The starting design is a nanobody directed against a DUF6894 family protein from Phyllobacteriaceae, and the target sequence may represent one domain of that protein.

Target sequence: MPRYFFHVAGECARTAANSDIELPDPNAAWSEAITTCGEMIKDLDGTLPIGTDWKMEVADDDGPIFVISVRSARLR

Starting nanobody: QVQLVESGGGLVQAGGSLRLSCAASGSTSGIKIMGWYRQAPGKQRELVAAIYSPGIIRYADSVKGRFTLSRDNAKNTVYLQMNSLKPEDTAVYYCNVRNDGEYWGQGTQVTVSS

Residues are numbered sequentially along each chain, without an antibody numbering scheme. All structures and effects described here are computed, and none has been confirmed by experiment.

The nanobody meets the target largely through CDR2. Its Tyr52 lies along a target helix, Ser53 hydrogen-bonds to Glu32 of that helix, and Pro54 and Ile56 reach hydrophobic strand residues, including Phe6 and Val8. From CDR1, Lys32 and Ile33 rest on the helix, while Arg98 of CDR3 forms salt bridges with the target's Glu39 and Asp43. Framework residue Asp61 pairs with Arg14 in a target loop. Each variant is built on and compared with the current lead, the best design up to that point.

The first variant, R58Q, changes a CDR2 arginine that lies against the target's Leu44. Predicted binding is stronger, and the edit is carried forward. Gln58 keeps the Leu44 contact, adds one with Met40 and hydrogen-bonds to the Met40 backbone. The binder also gains hydrogen bonds from Tyr37 to the target's Asp43 and between the backbones of Tyr59 and the target's Cys12. A shorter, uncharged side chain probably suits this nonpolar patch better.

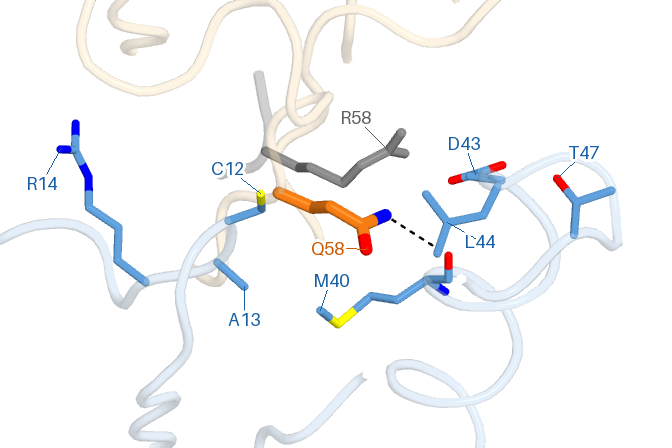
R58Q is shown near the target's Met40, Asp43 and Leu44, with the old side chain gray, the new one orange and target residues blue. Only one of the repeated predictions is pictured each time, with dashes for its possible hydrogen bonds; the text counts only contacts that most of the models share.

In CDR1, I33M replaces an isoleucine that rests on the target's Glu39. The predicted effect is positive, so this variant becomes the current lead. Met33 only grazes Glu39 and Asp43, but the binder's Lys32 settles against Thr35 and Glu39, and Arg98 bonds to the Glu39 backbone. Some CDR2 contacts disappear, including the bond to Cys12. The unbranched methionine may help indirectly, by letting its neighbours approach the helix.

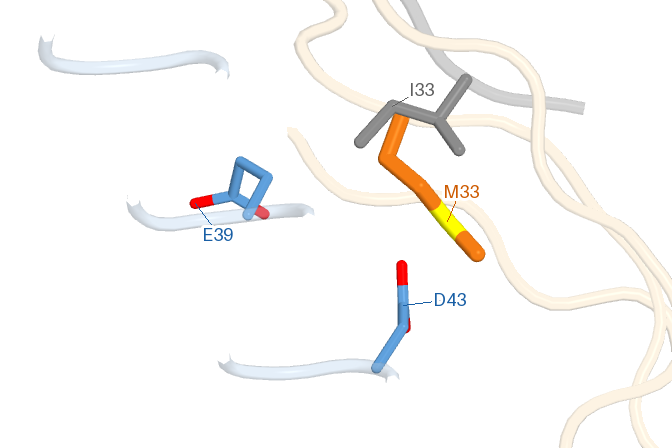
I33M is shown with the target's Glu39 and Asp43.

Y52P removes the CDR2 tyrosine that covers the target's Thr36, Glu39, Met40 and Asp43 and hydrogen-bonds to Asp43. The variant ranks far lower. No reliable pose emerges, so its contacts cannot be described. Proline lacks both the aromatic ring and the hydroxyl, and it may also distort the loop.

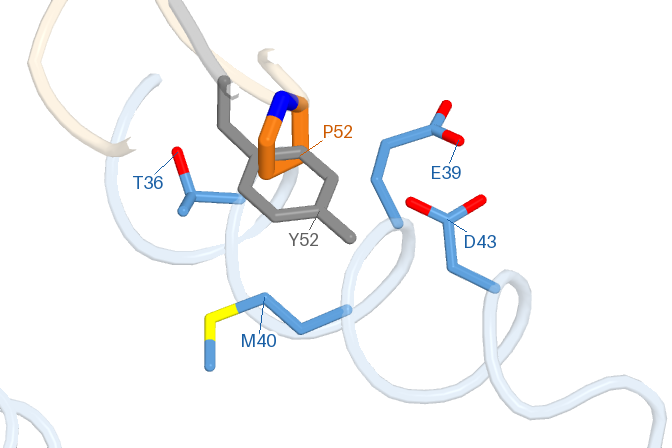
Y52P is shown with the target's Thr36, Glu39, Met40 and Asp43.

G30S alters a CDR1 glycine that has no consistent contact with the target. The edit is predicted to be neutral and is not retained. Ser30 makes no lasting contact either, as fits a position outside the interface.

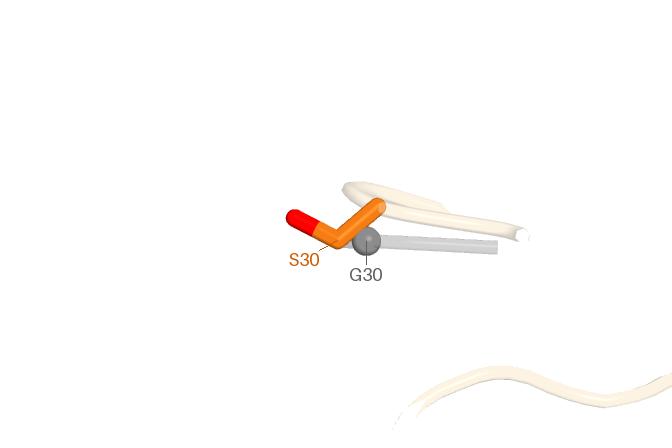
G30S is shown with no target residue close enough to be drawn.

At the end of CDR2, Y59L replaces a tyrosine that just brushes the target's Arg14. Predicted binding is essentially unchanged, and the current lead stands. Leu59 has no stable contact with the target, suggesting that the ring contributes little.

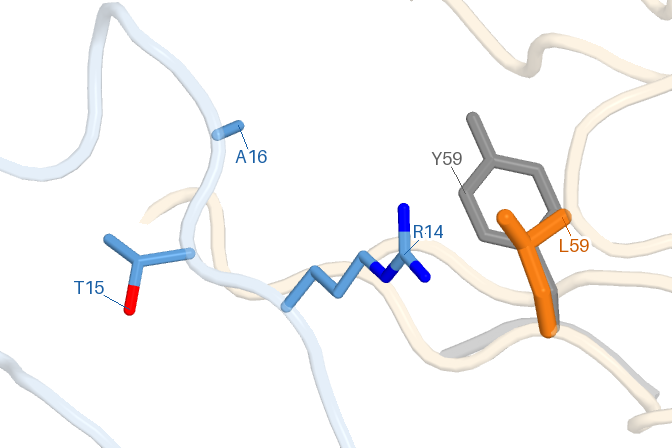
Y59L is shown with the target's Arg14, Thr15 and Ala16.

E102D shortens a CDR3 glutamate in marginal contact with the target's Lys42. This variant ranks about level with the current lead and is set aside. Asp102 loses the contact, and the binder's Arg98 comes near the like-charged Lys42. Neither change seems to matter much.

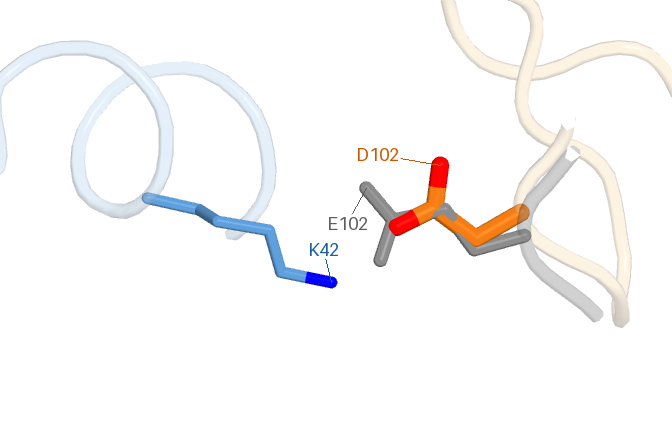
E102D is shown with the target's Lys42.

G55L adds a side chain to a CDR2 glycine that lightly touches the target's Ala16, Asn18 and Ser19. The predicted effect is negative, and glycine stays. Leu55 forms a backbone hydrogen bond with Ala16, and the binder's Glu102 gains a salt bridge to Lys42, so the contacts do not explain the loss. The CDR2 turn may depend on a backbone shape that glycine adopts most easily.

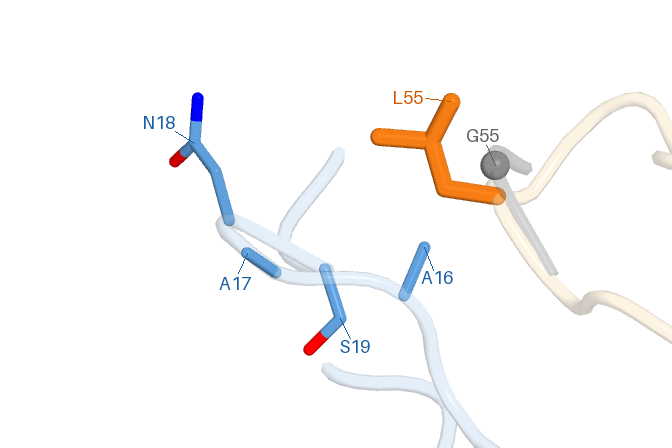
G55L is shown with the target's Ala16, Ala17, Asn18 and Ser19.

I57K puts a charge in place of the CDR2 isoleucine that sits on the target's Ala16. The predicted effect is negligible, and the edit is dropped. Lys57 skims Thr15 and Ala16, while the binder's Gln58 loses its bond to the Met40 backbone. Neither that bond nor a hydrophobic side chain at 57 appears essential.

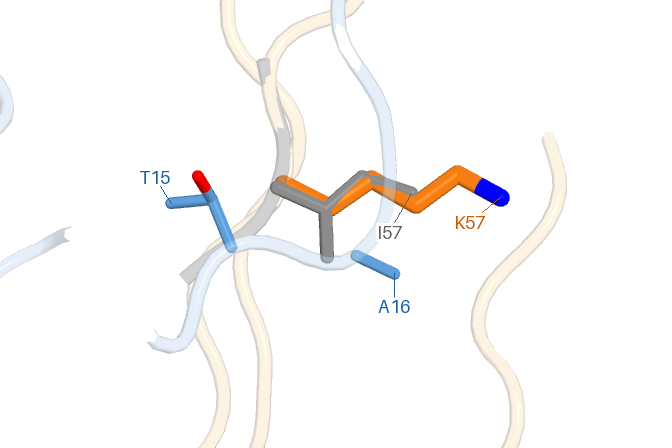
I57K is shown with the target's Thr15 and Ala16.

I56S changes the neighbouring isoleucine, which nestles among the target's Phe6, Val8 and Met40. Predicted binding is weaker, so isoleucine is kept. Ser56 makes a hydrogen bond involving the backbone with the target's Ser19 but gives up the hydrophobic contacts. A small polar residue probably leaves this pocket underfilled, and gains at the binder's Gln58 and Glu102 do not compensate.

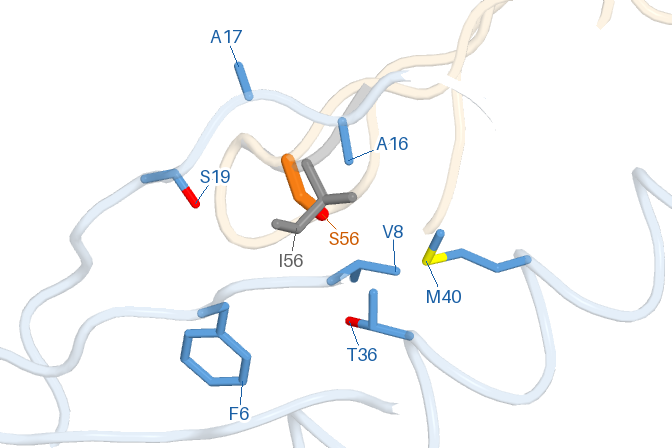
I56S is shown with target residues including Phe6, Val8, Ser19 and Met40.

With I57T, the isoleucine against the target's Ala16 becomes a smaller, polar residue. The variant ranks about the same and is not adopted. Like lysine, Thr57 only brushes Thr15 and Ala16, and the bond from Gln58 to the target's Met40 again disappears. The position seems tolerant of quite different side chains.

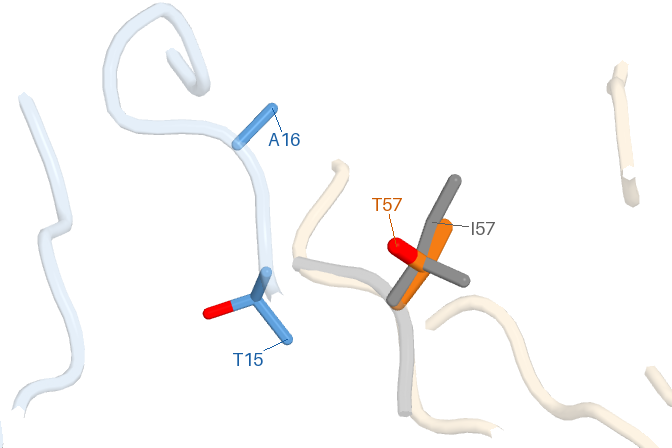
I57T is shown with the target's Thr15 and Ala16.

S53H enlarges the CDR2 serine that hydrogen-bonds to the target's Glu32. The edit is predicted to be neutral, leaving the current lead in place. His53 preserves the bond and also leans on Glu32, while the binder's Gly55 gains a backbone bond with Ala16. Either hydrogen-bond donor apparently serves this carboxylate.

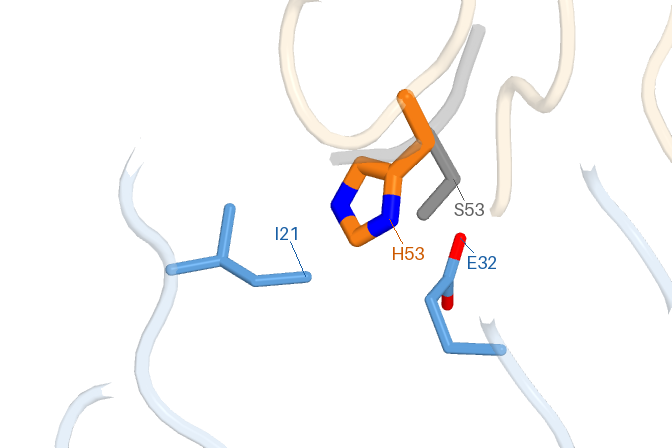
S53H is shown with the target's Ile21 and Glu32.

I56V trims one carbon from the isoleucine that meets the target's Phe6, Val8 and Met40. Predicted binding hardly moves, and the edit is not carried forward. Val56 loses Phe6 but holds Val8 and Met40. Unlike serine, valine probably supplies enough nonpolar surface for the pocket.

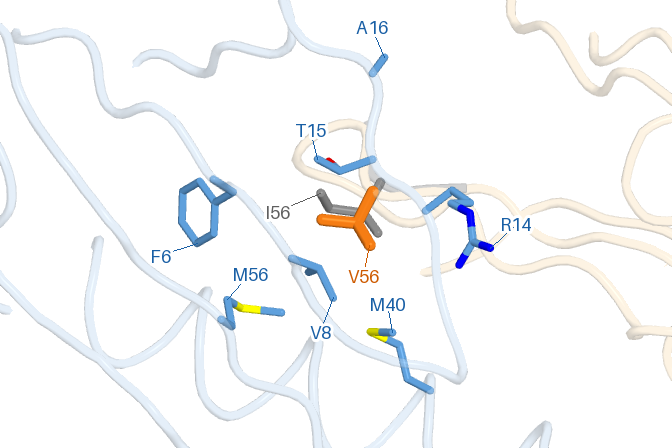
I56V is shown with target residues including Phe6, Val8, Met40 and Met56.

G55Y places an aromatic ring on the glycine beside the target's Ala16, Asn18 and Ser19. It is predicted to be strongly deleterious and is discarded. Tyr55 rests on Ser19, and the binder's Arg98 moves near the like-charged Lys42. Since leucine also lowers the ranking and tyrosine does so more severely, this turn seems to accommodate bulk poorly.

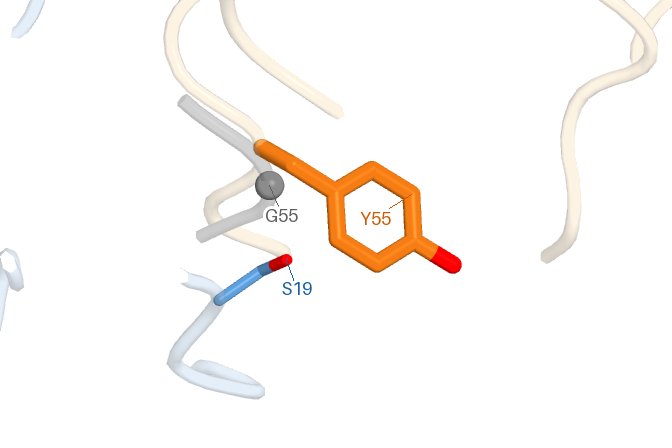
G55Y is shown with the target's Ser19.

Y52F removes only the hydroxyl from the tyrosine that spans the target helix and bonds to Asp43. The variant ranks lower, and tyrosine remains. Phe52 still covers Thr36, Glu39, Met40 and Asp43 but cannot form the hydrogen bond, and Gln58 loses its bond to Met40. The position 57 variants tolerate that second loss, which points to the hydroxyl as the likelier cause. The retained ring may explain why the penalty is milder than with proline.

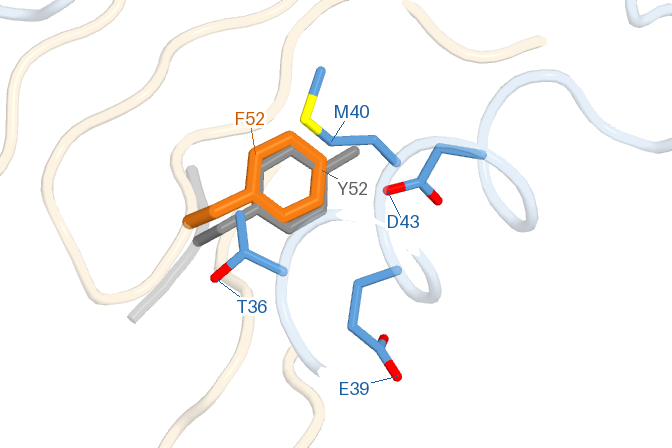
Y52F is shown with the target's Thr36, Glu39, Met40 and Asp43.

A50N replaces a CDR2 alanine in slight contact with the target's Asp43. The predicted effect is negative, so the current lead is unchanged. Asn50 hydrogen-bonds to Asp43, but the binder's Leu47 loses contact with that residue, and Arg98 loses both its bond to the Glu39 backbone and its contact with Lys42. The larger side chain may crowd a site that already has several partners.

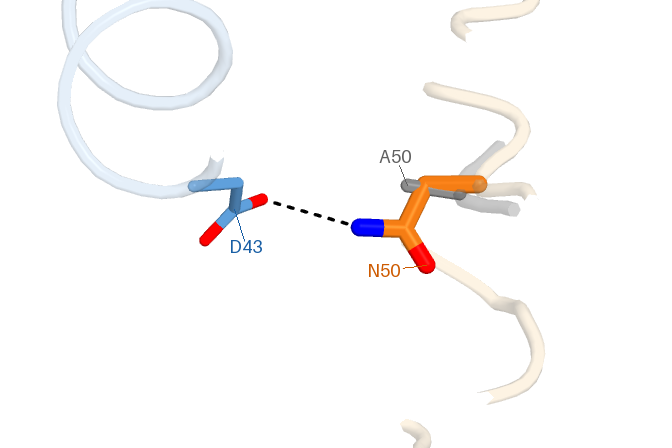
A50N is shown with the target's Asp43.

P54S changes the CDR2 proline that contacts the target's Phe6, Glu32 and Thr36 and makes a backbone hydrogen bond with Ser19. The edit is predicted to be beneficial and enters the current lead. Ser54 keeps the Phe6 and Ser19 interactions and adds a hydrogen bond to Thr36. The binder's Ile57 and Tyr59 now pair backbone to backbone with the target's Ala17 and Thr15, respectively. Ile56 shifts from Met40 to Thr36, and Gln58 gives up its Met40 bond. Serine probably both supplies a polar partner and frees CDR2 to align with the target loop.

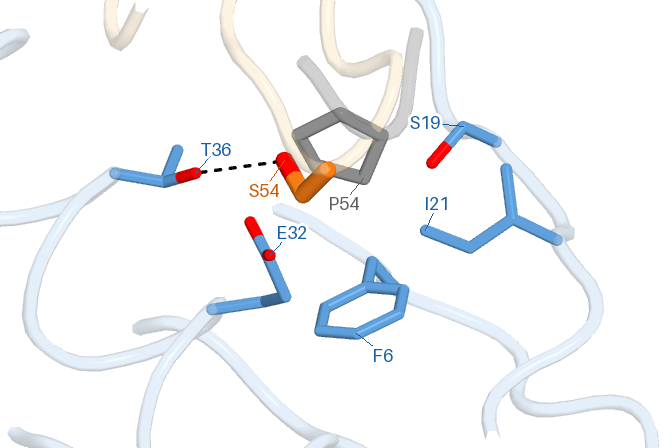
P54S is shown with the target's Phe6, Ser19, Ile21, Glu32 and Thr36.

I56F enlarges the isoleucine that now touches the target's Phe6, Val8, Asn18 and Thr36. Predicted binding is much weaker, and the edit is rejected. Phe56 contacts Val8, Thr15, Thr36 and Met40, but the binder loses the backbone bond from Ile57 to Ala17 and the contacts of Gln58 with Thr15. The ring is probably too large for the pocket and displaces the adjoining loop.

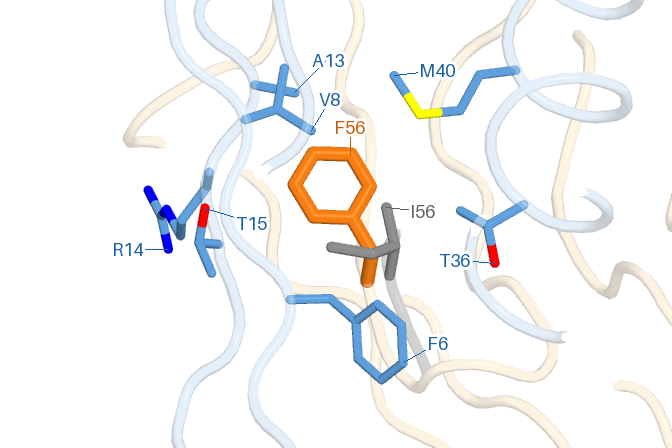
I56F is shown with target residues including Phe6, Val8, Thr15, Thr36 and Met40.

The best design overall carries R58Q, I33M and P54S. It ranks far higher than the starting nanobody, and its interface is predicted with confidence.

Final nanobody: QVQLVESGGGLVQAGGSLRLSCAASGSTSGIKMMGWYRQAPGKQRELVAAIYSSGIIQYADSVKGRFTLSRDNAKNTVYLQMNSLKPEDTAVYYCNVRNDGEYWGQGTQVTVSS

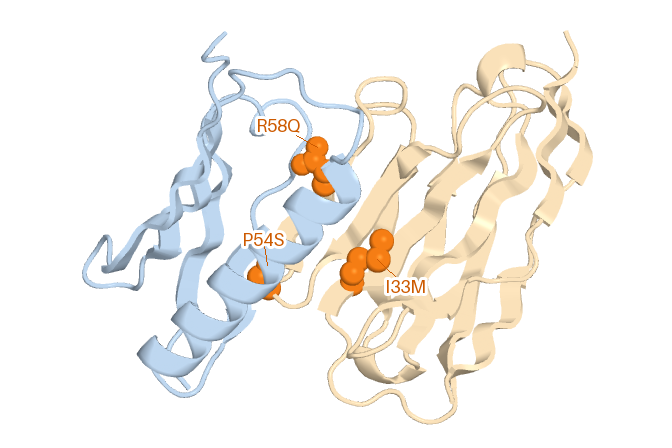
The whole final complex is shown with the target pale blue, the binder pale orange and the side chains that differ from the start as orange spheres.

On the target helix, the predictions favor a tyrosine at binder position 52, with its ring across Thr36, Glu39 and Met40 and its hydroxyl on Asp43. The binder's Tyr37, Leu47 and Arg98 also engage Asp43, and Arg98 bridges to Glu39, though these positions were not varied. Serine or histidine at 53 serves the target's Glu32, and methionine is preferred to isoleucine at 33.

Along the target's strands and loop, the predictions favor serine over proline at binder position 54, glycine at 55, and a medium aliphatic residue at 56 against Phe6 and Val8. Glutamine is preferred to arginine at 58, where it finally lies between the target's Thr15 and Leu44. Positions 57 and 59 bind the loop through their backbones, and Asp61 pairs with its Arg14. Side chains at 30, 57, 59 and 102 tolerate the edits tried, although all of those precede P54S. The changes to avoid are loss of the ring or hydroxyl at 52, bulk at 55, a small polar or large aromatic residue at 56, and asparagine at 50, whose new hydrogen bond comes with the loss of neighbouring contacts.